We start with an antibody Fv, a heavy chain (HC) and a light chain (LC), sitting against the loops and helices of a ferredoxin.

Here is the starting design: VH: QVQLVQSGGGLVKPGGSLRLSCAASGFTISKYLMSWIRQAPGKGLEWVSDIDVRDGRTEYADFVKGRLTISRDNVKNSMYLHMNSLRVEDTAVYYCARYGRGFDVWGQGTLVTVSA VL: EIVMTQSPGTLSLSPGETATLSCRASQMVNKFILAWYQQRRGQAPRLLIYGASKRFTDTPDRFRGSGSGTDFILTISRLEPEDFAVYYCQYFYHGRATFGQGTKLEIK

And here is the target: MADLSLKWKQNMHGKMFVDQSCIACDACVLAAPDNFKMDEDEGHAFVSKQPASAEEEAACKEAMDGCPVEAIGDFGEQEEA

Computed backbone of the complex, before any changes:
């Protein structure tokens, strides 16, 4: 499970986030190219756009499910509660 | 320049123990998922174990049954496979590998022979 | 548990021909974590394709990966002598890697 306390600050605010366990494998960028980008200099992915359609929601779920190190979560807004 | 250099194999009797070593250079081992993969003579690749970026997050193939233990030393930039209660069927070349975009860096392989 | 089944077990071809290697998963898989490896005799494996279709660094463009769902294909066009080797597909699931049993590509 992704760790909200370790999320990258580069993530667009919202439910989807990438945490600091990311290994830059590209799987999430390939699955959801509209929503994830790779920071090649720092060596990790980040959420560039929160999903805005049913299609993007499905792609982000695929990205999360395919992460080999479970670095992607969908509870990025829970910390304020 | 990125490489994994292995050591520590050899011949051991059934029930014996060995420690395999895998030293990384050109990258920081703790920033990647690291794995052990083995290959029995004339056979295919078989995943053994991995250790990921987070402390203590390890996975093992079912056949391991607590006999093999993966560990990482971030100061030495190295990982290890501690092998105990070895069986003849554990005879294989053991590879360490880094997982990035696939298993993109492999060690040269270390032969472990378990024989009476 | 996901099982990756490769076919054929052995493929005998000549240089210049095209090889088609199949990898079938026992259930639907995320293709973006599907990879292909080459292992020449006496060597460690090397990564060829990741994300089902992306060529890794230094992989010649005659190597092409495709497929989705349960069926994946590695196509090798204009076979060179160095391409005669064993090929493995590989998948991750919940932190556990699984390899296919391999396809041996040998000279006819």
């Amino acid at each position: 499970m992704a760790d909200l306390s370790l999320k990258w600050k580069q993530n667009m605010h919202g439910k989807m986030f990438v945490d600091q366990s990311c290994i830059a494998c590209d799987a999430c960028v390939l699955a959801a190219p509209d929503n994830f980008k790779m920071d090649e200099d720092e060596g990790h992915a980040f959420v560039s756009k929160q999903p805005a359609s049913a299609e993007e929601e499905a792609a982000c779920k695929e990205a999360m499910d395919g992460c080999p190190v479970e670095a992607i979560g969908d509870f990025g807004e829970q910390e304020e509660a | 320049q990125v490489q994994l250099v292995q050591s520590g194999g050899g011949l051991v009797k059934p029930g014996g123990s060995l420690r395999l070593s895998c030293a990384a250079s050109g990258f920081t081992i703790s920033k990647y998922l690291m794995s052990w993969i083995r290959q029995a003579p004339g056979k295919g690749l078989e995943w053994v174990s991995d250790i990921d970026v987070r402390d203590g997050r390890t996975e093992y193939a079912d056949f391991v049954k607590g006999r093999l233990t993966i560990s990482r030393d971030n100061v030495k930039n190295s990982m290890y496979l501690h092998m105990n209660s070895l069986r003849v069927e554990d005879t294989a070349v053991y590879y360490c590998a880094r997982y990035g975009r696939g298993f993109d860096v492999w060690g040269q392989g270390t032969l472990v022979t378990v024989s009476a | 548990e996901i099982v990756m089944t490769q076919s054929p077990g052995t493929l005998s071809l000549s240089p210049g021909e095209t090889a088609t290697l199949s990898c079938r998963a026992s259930q639907m898989v995320n293709k973006f974590i599907l990879a292909w490896y080459q292992q020449r005799r006496g060597q460690a494996p090397r990564l060829l394709i990741y994300g089902a279709s992306k060529r890794f660094t230094d992989t010649p463009d005659r190597f092409r990966g495709s497929g989705s769902g349960t069926d994946f294909i590695l196509t090798i066009s204009r076979l060179e002598p160095e391409d005669f080797a064993v090929y493995y597909c590989q998948y991750f699931y919940h932190g556990r890697a699984t390899f296919g049993q391999g396809t041996k590509l040998e000279i006819k």

Numbering runs sequentially along each chain, and residues without an HC or LC label belong to the target. HC R101 pairs with the acidic D26 and E40, LC F32 rests on a helical patch around L30, and HC Y99, LC I33 and LC F92 gather around P68. All structures and binding outcomes here are computational estimates, and none has been measured.

We begin with LC N30F, in CDR-L1, and the modelled interface improves. The asparagine lay against E62 and G66, hydrogen bonding to the E62 backbone. Phenylalanine gives up that bond but spreads across A27, A31, E62, A63 and G66. These mostly small helical residues probably offer a shallow surface that suits a flat ring. This becomes our baseline, the design that changes build on and are compared with.

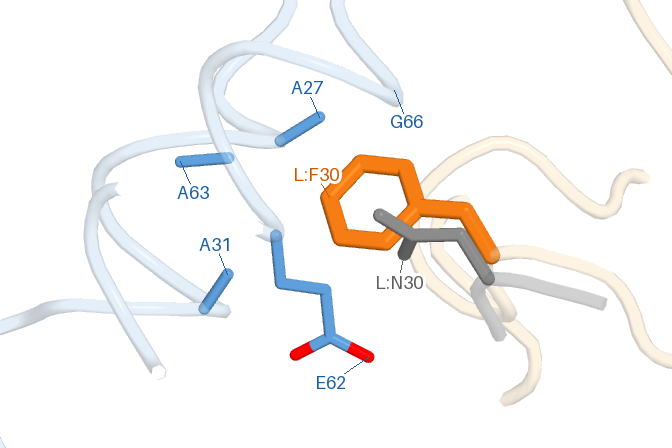
LC N30F beside A27, A31, E62, A63 and G66, with the old side chain gray, the new one orange and target residues blue. Each close-up shows one of several predicted models, with close polar atoms joined by dashes; some don't hold up in repeat predictions, and the text doesn't count them.

With HC R101G, in CDR-H3, the modelled interface deteriorates. Arginine pressed against C25 and D26 and formed salt bridges to D26 and E40, whereas glycine only grazes C25. Leaving both acids without their partner is the likely cost, and the arginine stays.

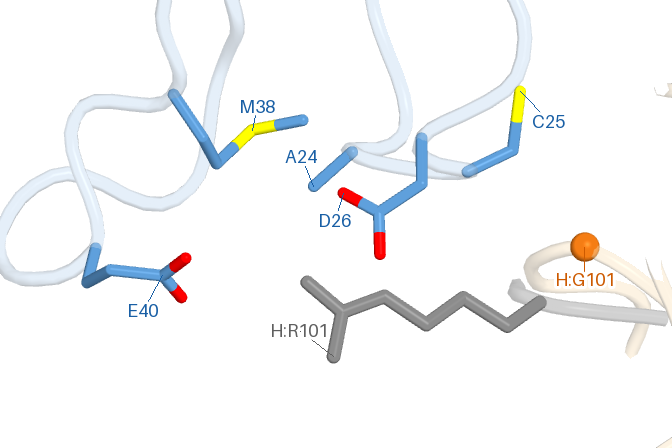
HC R101G near C25, D26 and E40.

The framework change LC Y50F leaves the prediction essentially level. Either ring just brushes C25 and D26, so the hydroxyl seems dispensable. The baseline keeps its tyrosine.

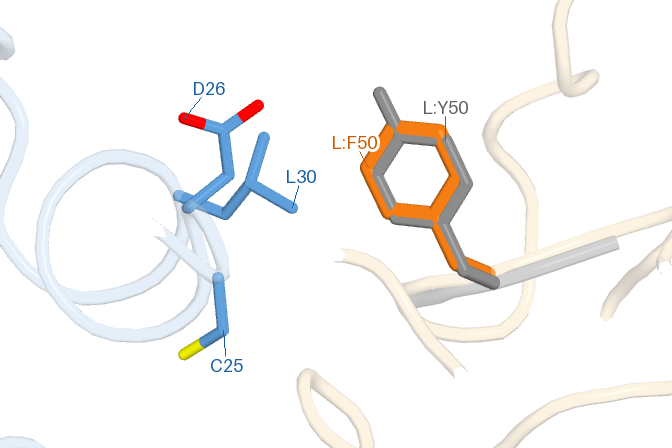
LC Y50F with C25, D26 and L30.

At the same position, LC Y50L makes the modelled interface deteriorate. Leucine finds no lasting contact, while LC K54 loses its hold on L30 and HC V53 on S21. Since phenylalanine is tolerated, a ring here may help seat the binder despite touching so little. We leave this change behind.

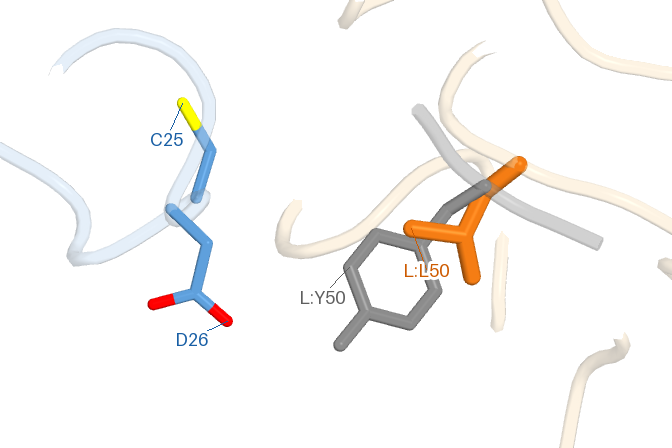
LC Y50L near C25 and D26.

The next variant combines HC Y32F/LC K54S, and the modelled interface holds steady. Both rings at HC 32 only skim I23. Serine at LC 54 gives up most of the lysine's contact with L30, which suggests that contact matters little. Neither change is kept.

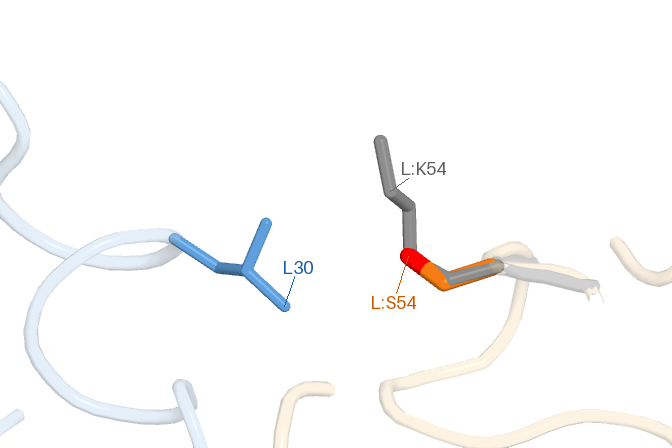
LC K54S beside L30.

Under HC R57K/G100D, the modelled interface deteriorates sharply. Lysine loses the arginine's hydrogen bond to the V69 backbone, and the aspartate makes only glancing contact with I23 and A24. HC R54 also loses its salt bridge to D19 and its bond to the M1 backbone. An added acid may be unwelcome on this acidic target, but we cannot separate the two changes, and both are dropped.

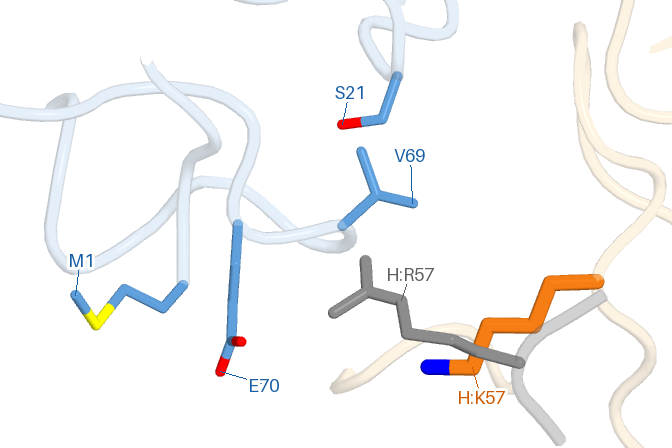
HC R57K with M1, S21, V69 and E70.

Now take HC L33R/G100S, where the modelled interface deteriorates markedly. Leucine lay against V69, whereas arginine hardly reaches it, and HC Y99 comes away from P68. A charge may fit poorly by the nonpolar I23 and V69, or CDR-H3 may need the small, flexible glycine. The baseline stands.

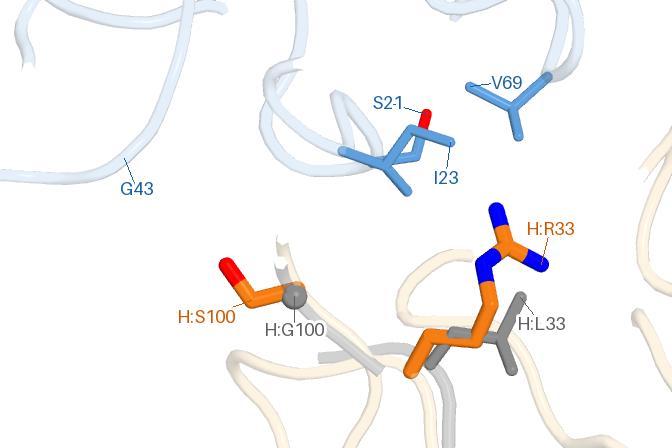
HC L33R/G100S near S21, I23 and V69, with the old binder laid onto the new pose.

HC Y32M/LC F32V brings a large deterioration in the model. HC 32 remains at the fringe of I23. Valine still meets A27, L30 and A31, but LC F30 loses A27 and HC Y99 loses I23. Perhaps a short, branched side chain supports the surrounding fit less well than a ring, though the methionine could contribute. We keep neither.

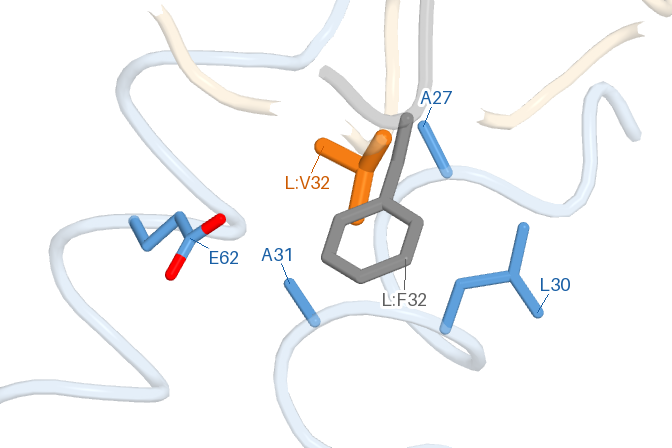
LC F32V against A27, L30, A31 and E62.

Moving to CDR-L3, we have LC H94R/G95F, and the modelled interface improves. The old residues scarcely engaged the target. Now arginine forms a salt bridge with E70, while phenylalanine lies on V69 and E70 and makes a main-chain hydrogen bond to the P68 backbone. Charge pairing and added coverage could both help on this loop, and the pair enters the baseline.

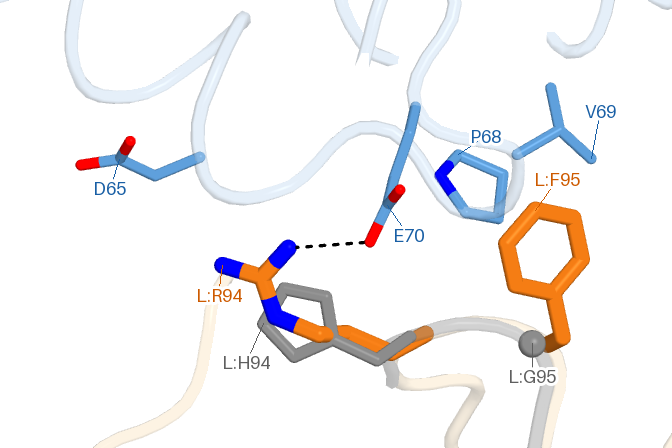
LC H94R/G95F beside P68, V69 and E70.

With LC F92L/F95W, the modelled interface improves further. Leucine keeps the contact with P68, and tryptophan keeps the backbone bond and the contacts with V69 and E70. Elsewhere, HC L33 settles on I23 and LC Y50 on L30, while HC R54 trades several contacts for one with Q20. The larger ring may cover the loop more fully, but the credit belongs to the pair, and both go forward.

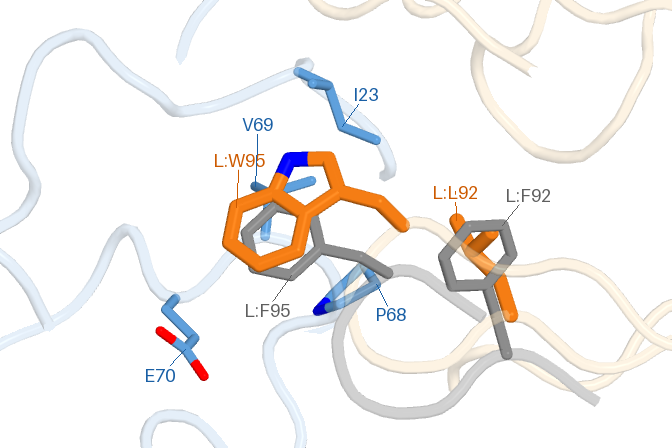
LC F92L/F95W with I23, P68, V69 and E70.

Back in CDR-L1, LC F32Y makes no appreciable difference to the modelled interface. Tyrosine covers A27, L30 and A31 just as phenylalanine does, and its hydroxyl apparently adds nothing. Phenylalanine remains.

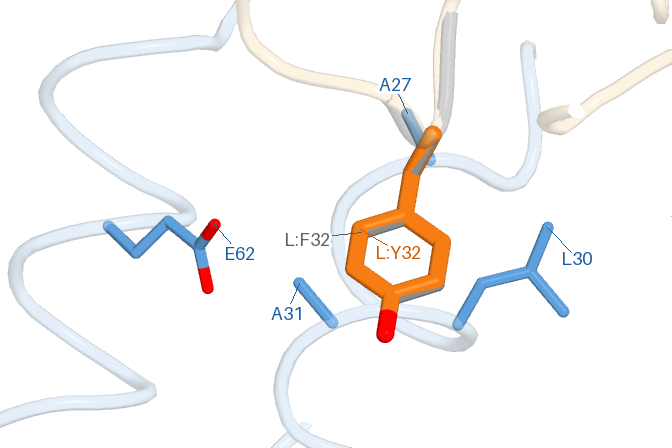
LC F32Y beside A27, L30, A31 and E62.

For HC L33Y/LC F32Y, the prediction is again about level. Tyrosine at HC 33 keeps I23 and adds V69, the LC 32 contacts persist, and HC V53 slips off S21. There seems to be room for a ring at HC 33 but no clear reward, so the baseline is unchanged.

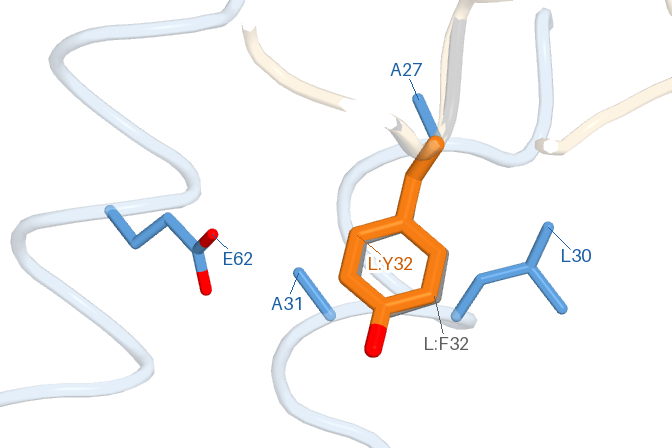
The LC F32Y change of this pair, with A27, L30, A31 and E62.

Next comes LC L92F/W95M, with which the modelled interface deteriorates. The restored phenylalanine still meets P68. Methionine keeps the backbone bond and V69 but no longer covers E70, and LC R94 loses a backbone bond of its own to P68. A flexible chain may be a poor substitute for a broad ring, although LC 92 changes too. Both are set aside.

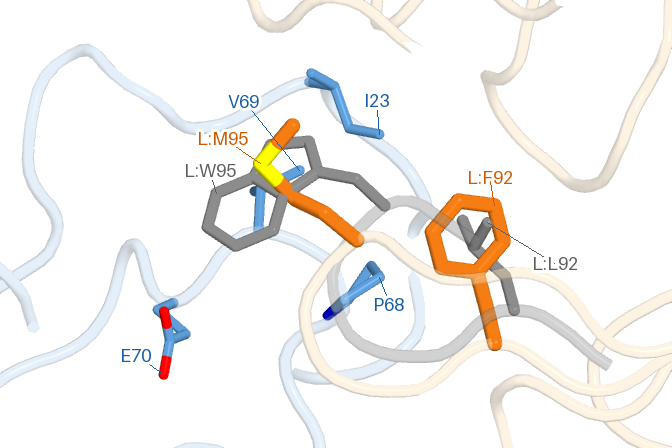
LC L92F/W95M near I23, P68, V69 and E70.

In the variant LC F30S/L92F, the modelled interface deteriorates steeply. LC 92 stays on P68, but serine abandons nearly the whole helical patch, keeping only a faint touch on G66. Together with the earlier gain from LC N30F alone, this points to the missing ring as the likely main cause. We stay with the baseline.

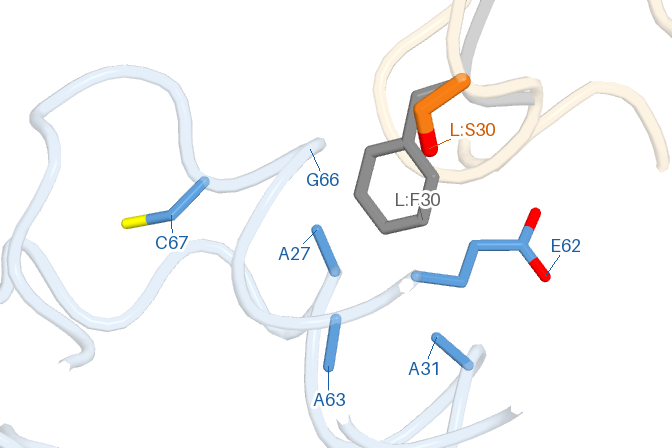
LC F30S beside A27, A31, E62, A63 and G66.

The reversion LC R94H leaves the modelled interface much as it was. Histidine keeps the backbone bond to P68 and replaces the salt bridge with a hydrogen bond and close contact to E70. A salt bridge thus seems optional, hinting that LC 95 supplied more of the earlier paired gain. Arginine is retained.

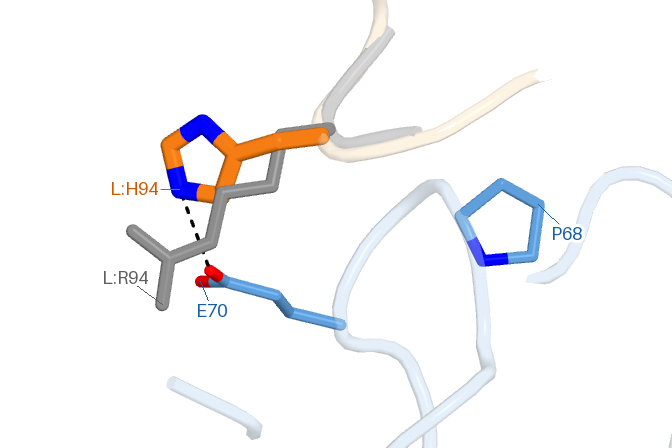
LC R94H with P68 and E70.

With HC G100D/LC F32W, the modelled interface deteriorates. Tryptophan meets the same A27, L30 and A31, and aspartate, like glycine, only skirts the loop around A24 and C25. The contacts do not explain this result, and neither change is adopted.

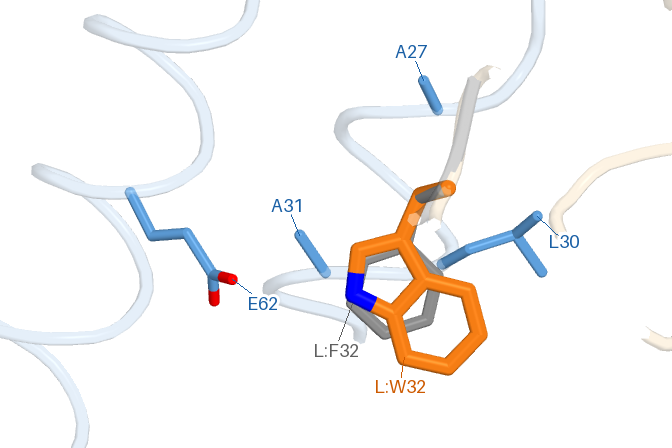
LC F32W against A27, L30, A31 and E62.

The best design overall therefore carries LC N30F/F92L/H94R/G95W with the original HC. Its interface is predicted with confidence and is greatly improved over the start.

Here is its sequence: VH: QVQLVQSGGGLVKPGGSLRLSCAASGFTISKYLMSWIRQAPGKGLEWVSDIDVRDGRTEYADFVKGRLTISRDNVKNSMYLHMNSLRVEDTAVYYCARYGRGFDVWGQGTLVTVSA VL: EIVMTQSPGTLSLSPGETATLSCRASQMVFKFILAWYQQRRGQAPRLLIYGASKRFTDTPDRFRGSGSGTDFILTISRLEPEDFAVYYCQYLYRWRATFGQGTKLEIK

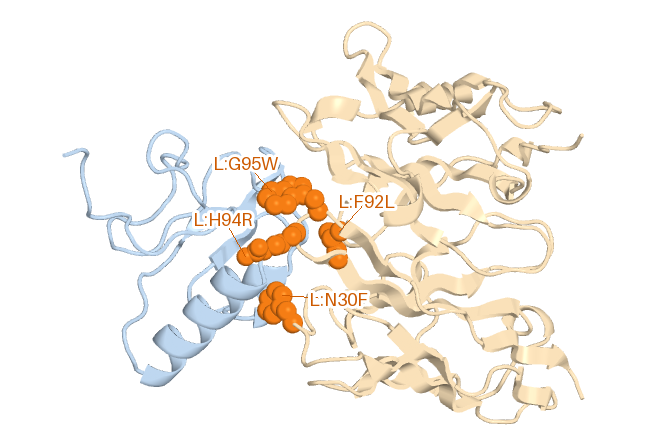
The final complex, with the target pale blue, the binder pale orange and side chains that differ from the start as orange spheres.

So what does this ferredoxin want from a binder? The predictions favor aromatic rings on its helical patch, most clearly phenylalanine at LC 30, with phenylalanine or tyrosine at LC 32. Along the loop from P68 to E70, they favor tryptophan at LC 95 together with leucine at LC 92, and either arginine or histidine at LC 94 as a partner for E70. They also favor keeping HC R101 against D26 and E40, and a ring at LC 50.

The things to avoid are stripping away that HC arginine and trading the rings at LC 30, 32, 50 or 95 for smaller, nonaromatic side chains, though the evidence at LC 32 and 95 comes only from paired changes. With the same caution, the predictions argue against a charge at HC 33 and against replacing HC R57 or HC G100.